# Mutating a nanobody against a DUF6985 protein

The target is a DUF6985 domain-containing protein from Pseudomonas.

Target sequence: MNIISDPDFGELCLSSDEIWKGQCEVLFFAEAFNVELVVQTLDDDPISPVQRAAFREFESNKELICQRVEQALFAFYTENIERYRECFSPEEVNVKAPKIETISGLQNLLVLNCVKMMFNFDGDERDIGFVFEASFDPELGIGVLVTNSFVSTVDVQDFLLG

Starting nanobody, numbered sequentially along the chain: EVQLQASGGGLVQAGGSLRLSCAASGSLFNYIVMAWYRQSPGKERELVAKSGFVGTKYADSVKGRFTISNDAAKNTVDLQMNSLKPEDTAVYYCNAQTAESYVSGDDGDGVWGQGTQVTVSS

The predicted pose of the binder on its target:
Amino acid sequence: MNIISDPDFGELCLSSDEIWKGQCEVLFFAEAFNVELVVQTLDDDPISPVQRAAFREFESNKELICQRVEQALFAFYTENIERYRECFSPEEVNVKAPKIETISGLQNLLVLNCVKMMFNFDGDERDIGFVFEASFDPELGIGVLVTNSFVSTVDVQDFLLG
Amino acid sequence: EVQLQASGGGLVQAGGSLRLSCAASGSLFNYIVMAWYRQSPGKERELVAKSGFVGTKYADSVKGRFTISNDAAKNTVDLQMNSLKPEDTAVYYCNAQTAESYVSGDDGDGVWGQGTQVTVSS
């Protein structure tokens, strides 16, 4: 087990090929808590300057970025809720895919599994992935990509896992 | 509360480039969709580019030539316009929408910037 103390990320553990794991604090639905931090590198390459810039930006603007993720998830859920509700029985639908009126209604529908500093091949874009389990899509979950502090994609979580 | 200021318009020769910038005077914290629209005399306002949580969309007439970019940390939404044509002549407007305005379904909701004139000469 290879453990390092990184100047930006703190304690990191190399747990599988090209994946560093640590912890970070997030603020979702007015609650602060720690989740797994994943930093993906390619082969033996060091963690890139853009990944470090992304994390420093996140740490400096944490509340703002997390609130943008919440708002994007609310808009996404509201736009797609009819499709999700069609997948559940009458006994389950109001638990798994309830109709909600406010962002706080998402709190019990989502569980954040990790925050991922995405690998970027050729860009200066600061990409951060948020990987959620979702009651309304338990098999596929939901992923949120933040690019330069702005939500650029909400889709099933697999687009972040590759 | 939030005010948008568009800049970067002007006169340019066909084949040239311009970069429009839309700066917010307040926090864009609640805004999840950013867009550029344009309006030529005697025509309806049309979407040029939109960026947000569903990805980026361009009007067919500008695909490959225009690029929208936004950096919420810099509080800007830019439109890079390359290979400009006379038919791109229009007043360009930027727009920002909250989650609430987006889910209401009204296309004109949100905050609009003042227009900036782009004139492309042959």

All structures and binding changes here are computed, and none has been confirmed by measurement.

## Ser27 to Asp, Phe53 to Leu

How does predicted affinity respond to these mutations? It falls. The binder's Ser27, in CDR1, only grazes target Leu64, but Phe53 in CDR2 nestles against target Ala72, Ala75, Phe76 and Val154. The variant has no reliable pose; losing the ring is a plausible, unisolated cause.

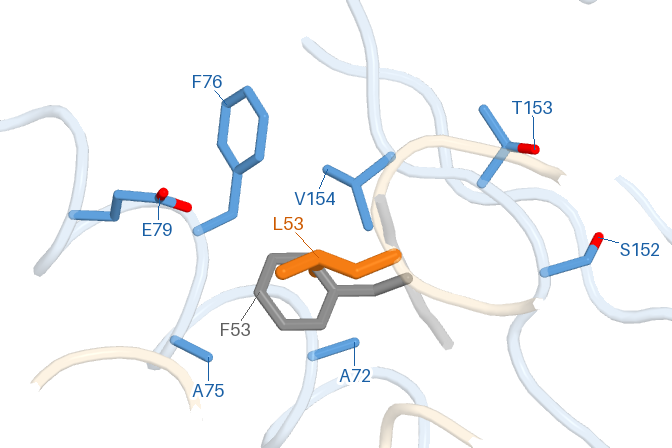
Phe53 to Leu near target Ala72, Phe76 and Val154, with old side chain gray, new orange and target residues blue. In every panel, a dashed line is a polar contact in that particular model; a bond that most other predictions lack is treated as absent in the text.

## Leu28 to Lys

Does this CDR1 mutation strengthen the modelled hold on the target? No, it weakens greatly. Leu28 brushes target Arg68, so lysine might meet charge repulsion in this setting, though no dependable pose emerges to check.

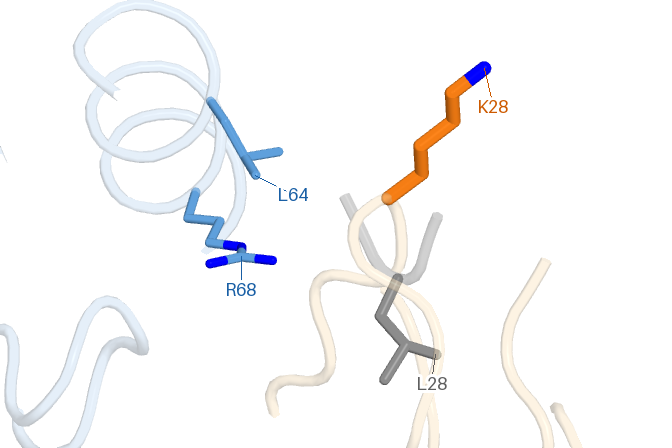
Leu28 to Lys near target Leu64 and Arg68.

## Gly52 to Phe, Phe53 to Leu

Is predicted binding preserved, improved or reduced? Sharply reduced. Gly52 lies just against the target strand at Val151 and Ser152. A ring may crowd that spot, but Phe53 changes too, and the variant's placement is uncertain.

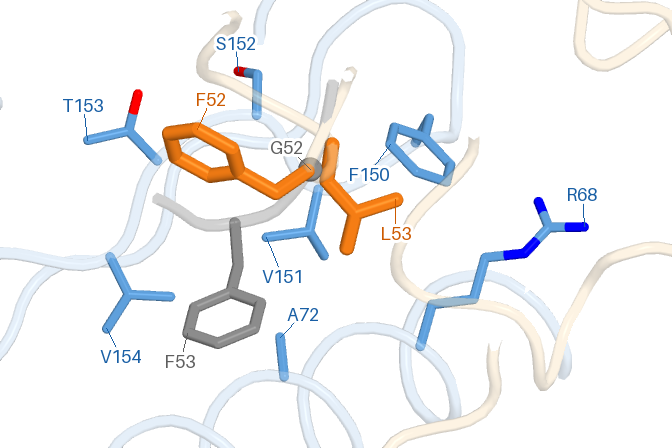
Gly52 to Phe and Phe53 to Leu, overlaid on the earlier pose near target Val151, Ser152 and Val154.

## Val54 to Lys

Does this CDR2 mutation strengthen predicted binding? Yes. Valine hardly reaches target Glu79, whereas the long, positive lysine forms a salt bridge with it, the likely source of the gain. Binder Gly55 also adds a backbone hydrogen bond with target Ser152. This variant becomes the parent sequence, the base for further mutations.

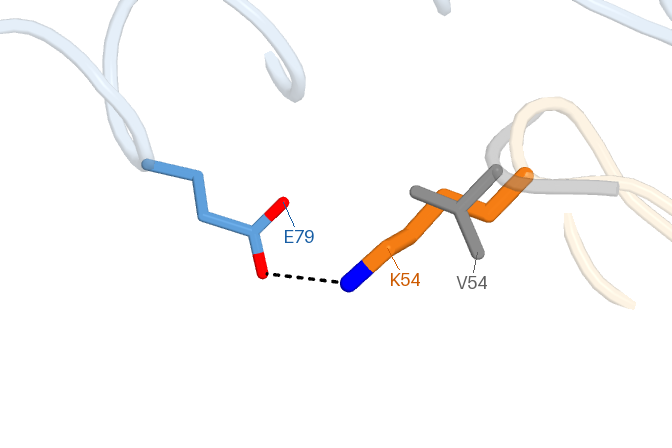
Val54 to Lys beside target Glu79.

## Gly52 to Arg

Is this variant predicted to at least match the parent sequence? No, it falls far short, with no trustworthy pose. Arginine is probably too large for glycine's place beside target Val151 and Ser152.

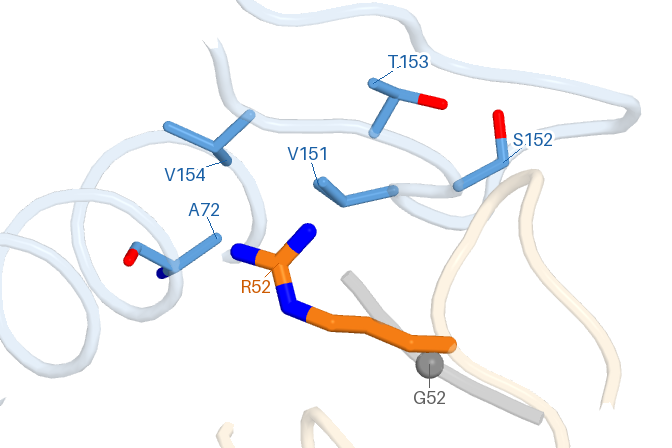
Gly52 to Arg, overlaid on the earlier pose near target Val151 and Ser152.

## Asn30 to Ile, Thr98 to Asp

True or false: this pair strengthens predicted binding? True, and both mutations are kept. In CDR1, Asn30 rests on target Gln71, while isoleucine extends to Gln67 and Arg68 too, whose long side chains offer nonpolar surface. Asp98 in CDR3 skims Gln71, where threonine had no stable contact.

Binder Tyr31 also settles against target Phe150, and binder Ala99 gains a backbone hydrogen bond to Gln71. Broader packing may explain the gain, but neither mutation is tested alone.

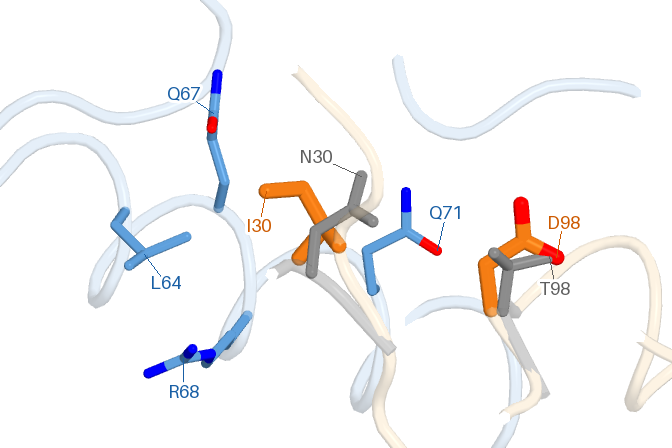
Asn30 to Ile and Thr98 to Asp near target Gln67, Arg68 and Gln71.

## Asp98 to His, Tyr102 to Phe

What happens to predicted affinity with these CDR3 mutations? It drops steeply. His98 skims target Gln71 just as aspartate does. Phe102 still leans on target Ala75 but lacks the hydroxyl that bonds to Glu79, a likely contributor. Binder Gly55 loses its bond to Ser152, and a new contact between binder Met34 and target Phe150 does not compensate.

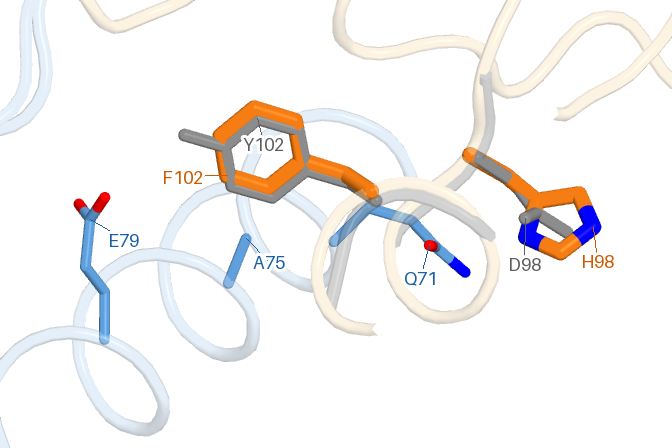
Asp98 to His and Tyr102 to Phe near target Gln71, Ala75 and Glu79.

## Phe53 to Ile, Ala99 to Gln

Do these mutations tighten the modelled grip? No, it loosens greatly, leaving no reliable pose. In the parent sequence, Phe53 fills its hydrophobic patch and pairs backbones with target Val151 and Val154, while little Ala99 sits against Gln71. Isoleucine may underfill one site, or glutamine overfill the other.

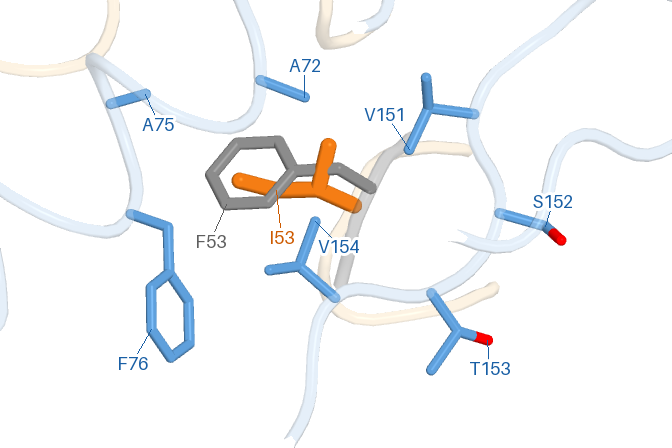
Phe53 to Ile, overlaid on the earlier pose near target Ala72, Phe76 and Val154.

## Tyr31 to Ile, Lys54 to Val

Does this round preserve, improve or reduce predicted binding? It reduces it. Ile31 retains tyrosine's contact with target Phe150, but Val54 gives up the Glu79 salt bridge and merely brushes Ser152. That fits lysine's earlier benefit, though Ile31 may share the cost.

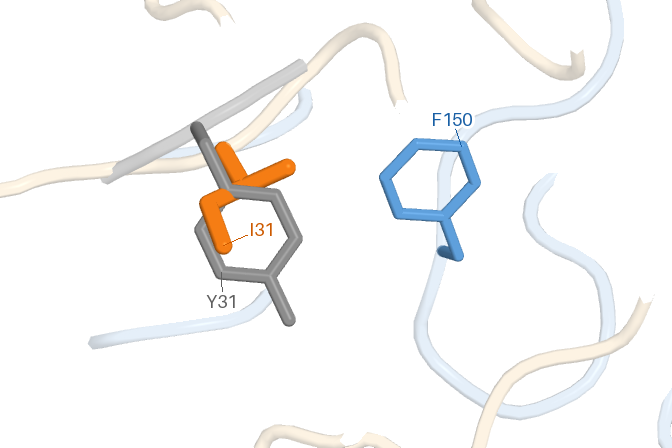
Tyr31 to Ile beside target Phe150.

## Gly52 to Ile, Phe53 to Val

Is binding predicted to strengthen here? No, it gets much weaker, and the pose is unresolved. Isoleucine adds bulk beside target Val151 and Ser152, while valine offers far less surface than Phe53 to the hydrophobic patch. Either could be responsible.

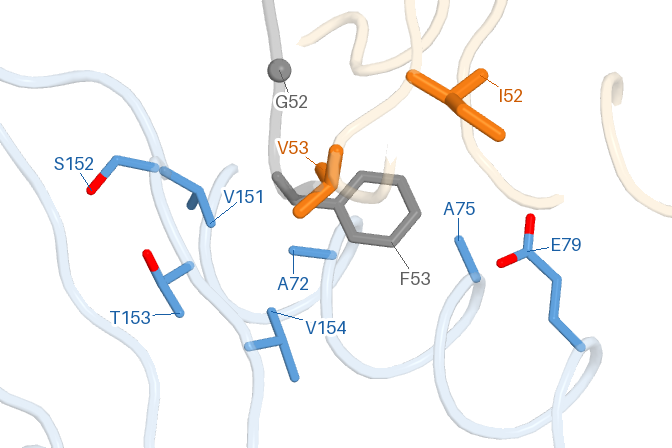
Gly52 to Ile and Phe53 to Val near target Ala72, Val151 and Val154.

## Leu28 to Lys, Lys57 to Glu

Does this variant reach the parent sequence's predicted affinity? Yes, and surpasses it, so both mutations carry forward. Leu28 has no stable contact by now, and Lys28 lightly touches target Glu63 and Gln67. Position 57, in CDR2, makes no lasting contact with either side chain.

These contacts explain little. Lys28 fared very poorly in the starting design, so its effect seems to depend on the surrounding sequence.

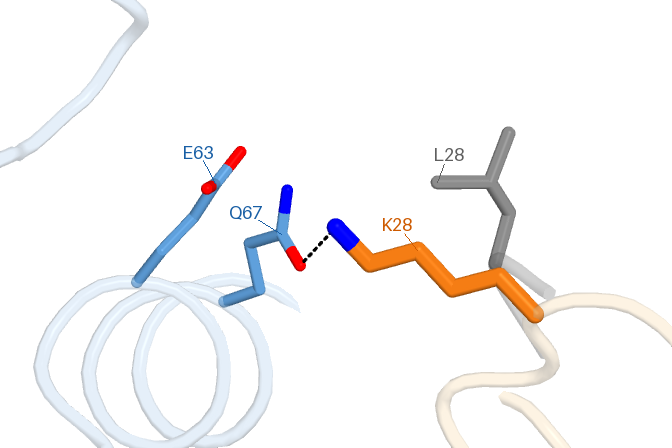
Leu28 to Lys near target Glu63 and Gln67.

## Phe53 to Leu, Ala99 to Gln

True or false: these mutations improve predicted binding? False; it weakens greatly. The pair alters both Phe53's fit around target Ala72 and Phe76 and Ala99's close approach to Gln71. Without a credible pose, their effects cannot be separated.

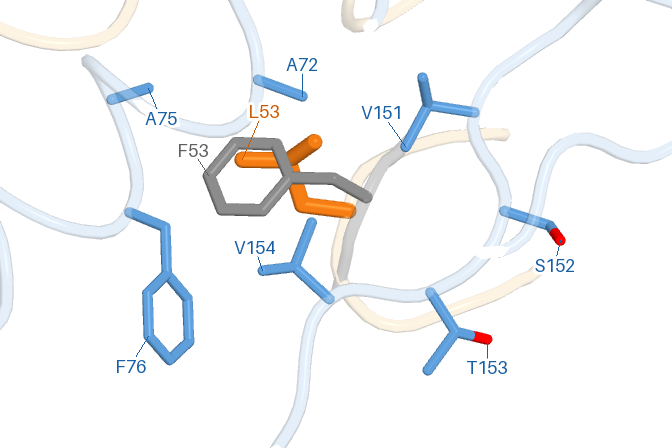
Phe53 to Leu near target Ala72, Phe76 and Val154.

## Lys28 to His

Which way does predicted affinity move? It holds about steady, and the parent sequence stays. Histidine drops lysine's faint contacts with target Glu63 and Gln67, suggesting that they contribute little.

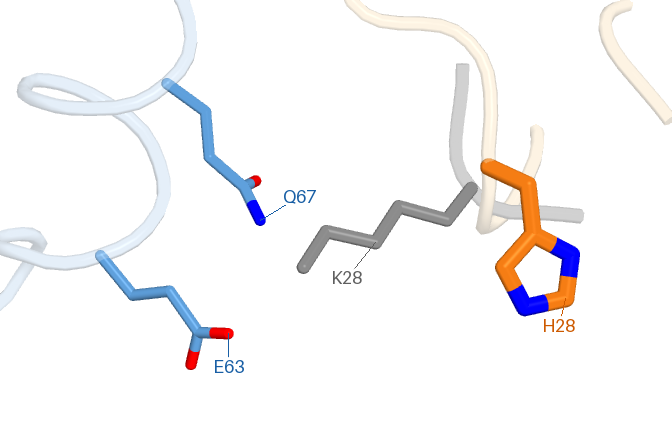
Lys28 to His near target Glu63 and Gln67.

## Phe53 to Tyr

Does an added hydroxyl strengthen the modelled hold? No, it weakens. Tyrosine keeps the hydrophobic contacts and hydrogen bonds to target Glu79, while binder Ile32 gains contact with Arg68.

However, the backbone bond to Val154 disappears, as does binder Gly55's to Ser152, and binder Tyr102 lets go of Ala75 and Glu79. The new hydrogen bond seems to come at the expense of existing ones.

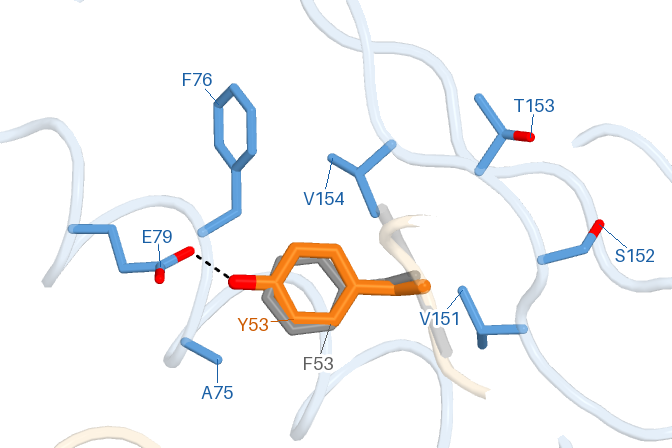
Phe53 to Tyr near target Ala75, Glu79 and Val154.

## Ile30 to Met, Phe53 to Leu

Is modelled binding maintained, raised or lowered? Greatly lowered. Met30 keeps target Leu64, Gln67 and Gln71 but loses Arg68. Leu53 holds Ala72 and Val154, backbone bond included, yet misses Ala75, Phe76 and Val151. Binder Tyr31 and Ile32 also leave Phe150 and Ala72, respectively. Leucine appears too small for the patch, although methionine may contribute.

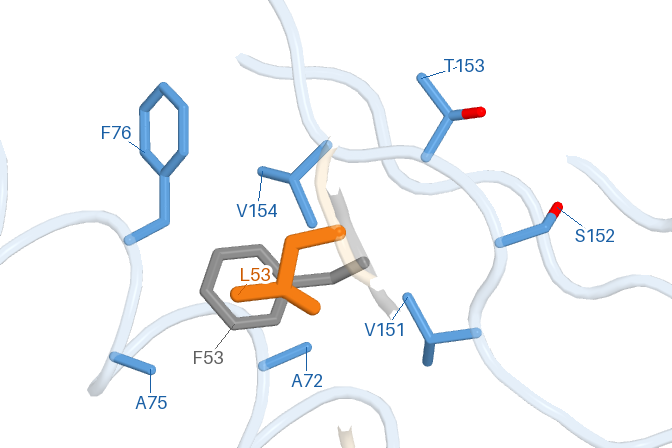
Phe53 to Leu near target Ala75, Phe76 and Val151.

## Gly52 to Thr

Does this mutation strengthen predicted binding? Yes, and it joins the parent sequence. Threonine retains glycine's light touch on target Val151 and Ser152 and extends it to Phe150. Binder Gly55 loses its Ser152 bond, but Tyr31 now lies against target Arg68, hydrogen bonding through both backbone and side chain. A small side chain apparently fits here, and may help indirectly through CDR1.

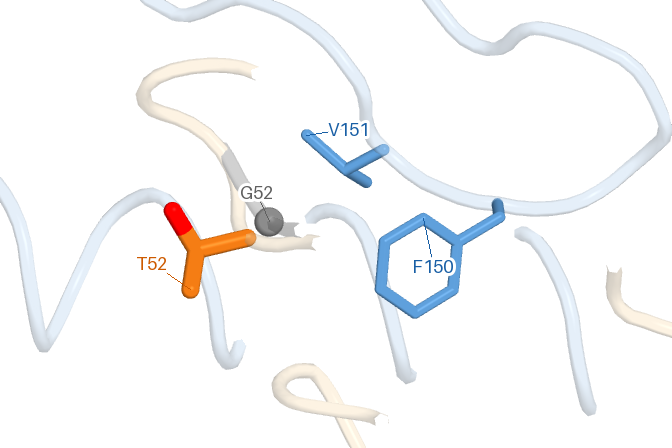
Gly52 to Thr beside target Phe150 and Val151.

## Phe29 to Gln

Is this CDR1 variant expected to equal the parent sequence? No, it falls short. Neither side chain holds the target, yet binder Tyr31 loses all its interactions with Arg68, while Phe53 picks up Val151. Phe29 may support the loop shape that positions Tyr31.

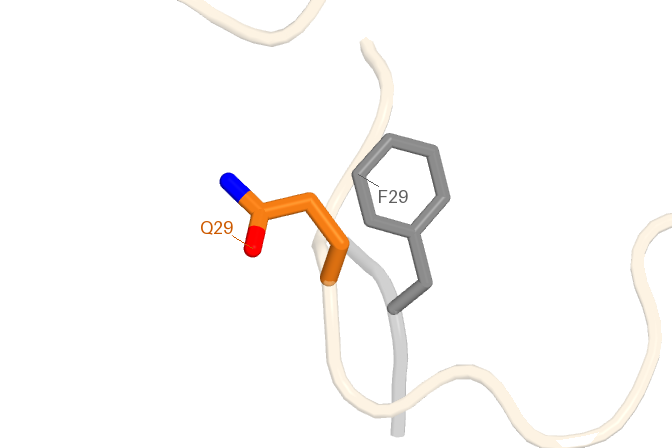
Phe29 to Gln, with no target residue close enough to draw.

## What this target wants

The best design is the Gly52 to Thr variant, which also carries Lys28, Ile30, Lys54, Glu57 and Asp98. It has a confidently modelled interface and is predicted to bind far better than the start.

Final sequence: EVQLQASGGGLVQAGGSLRLSCAASGSKFIYIVMAWYRQSPGKERELVAKSTFKGTEYADSVKGRFTISNDAAKNTVDLQMNSLKPEDTAVYYCNAQDAESYVSGDDGDGVWGQGTQVTVSS

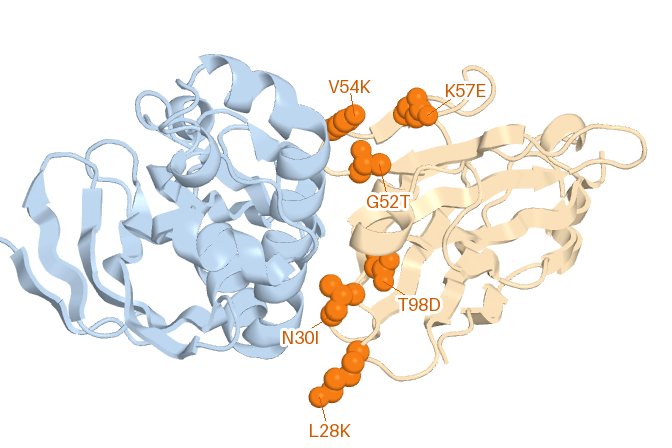
The final complex, with target pale blue, binder pale orange and side chains that differ from the start as orange spheres.

The predictions favor phenylalanine at binder position 53, filling the patch of target Ala72, Ala75, Phe76 and Val154 while bonding to Val154's backbone. Target Glu79 suits a positive side chain at binder 54 and a hydroxyl-bearing tyrosine at 102.

Along the target helix, the models favor hydrophobic Ile30 across Leu64 to Gln71, small Ala99 against Gln71, and Val103 on Ala75 and Thr78. Tyr31 links target Arg68 and Phe150, the latter also cradled by binder Met34, Ser51 and Asn70. Small threonine suits position 52, and Phe29 appears worth keeping as support.

The predictions argue against bulk at 52 and against replacing Phe53, even with tyrosine. Aliphatic residues at 53, glutamine at 99 and phenylalanine at 102 also look risky, though each is tested only alongside another mutation.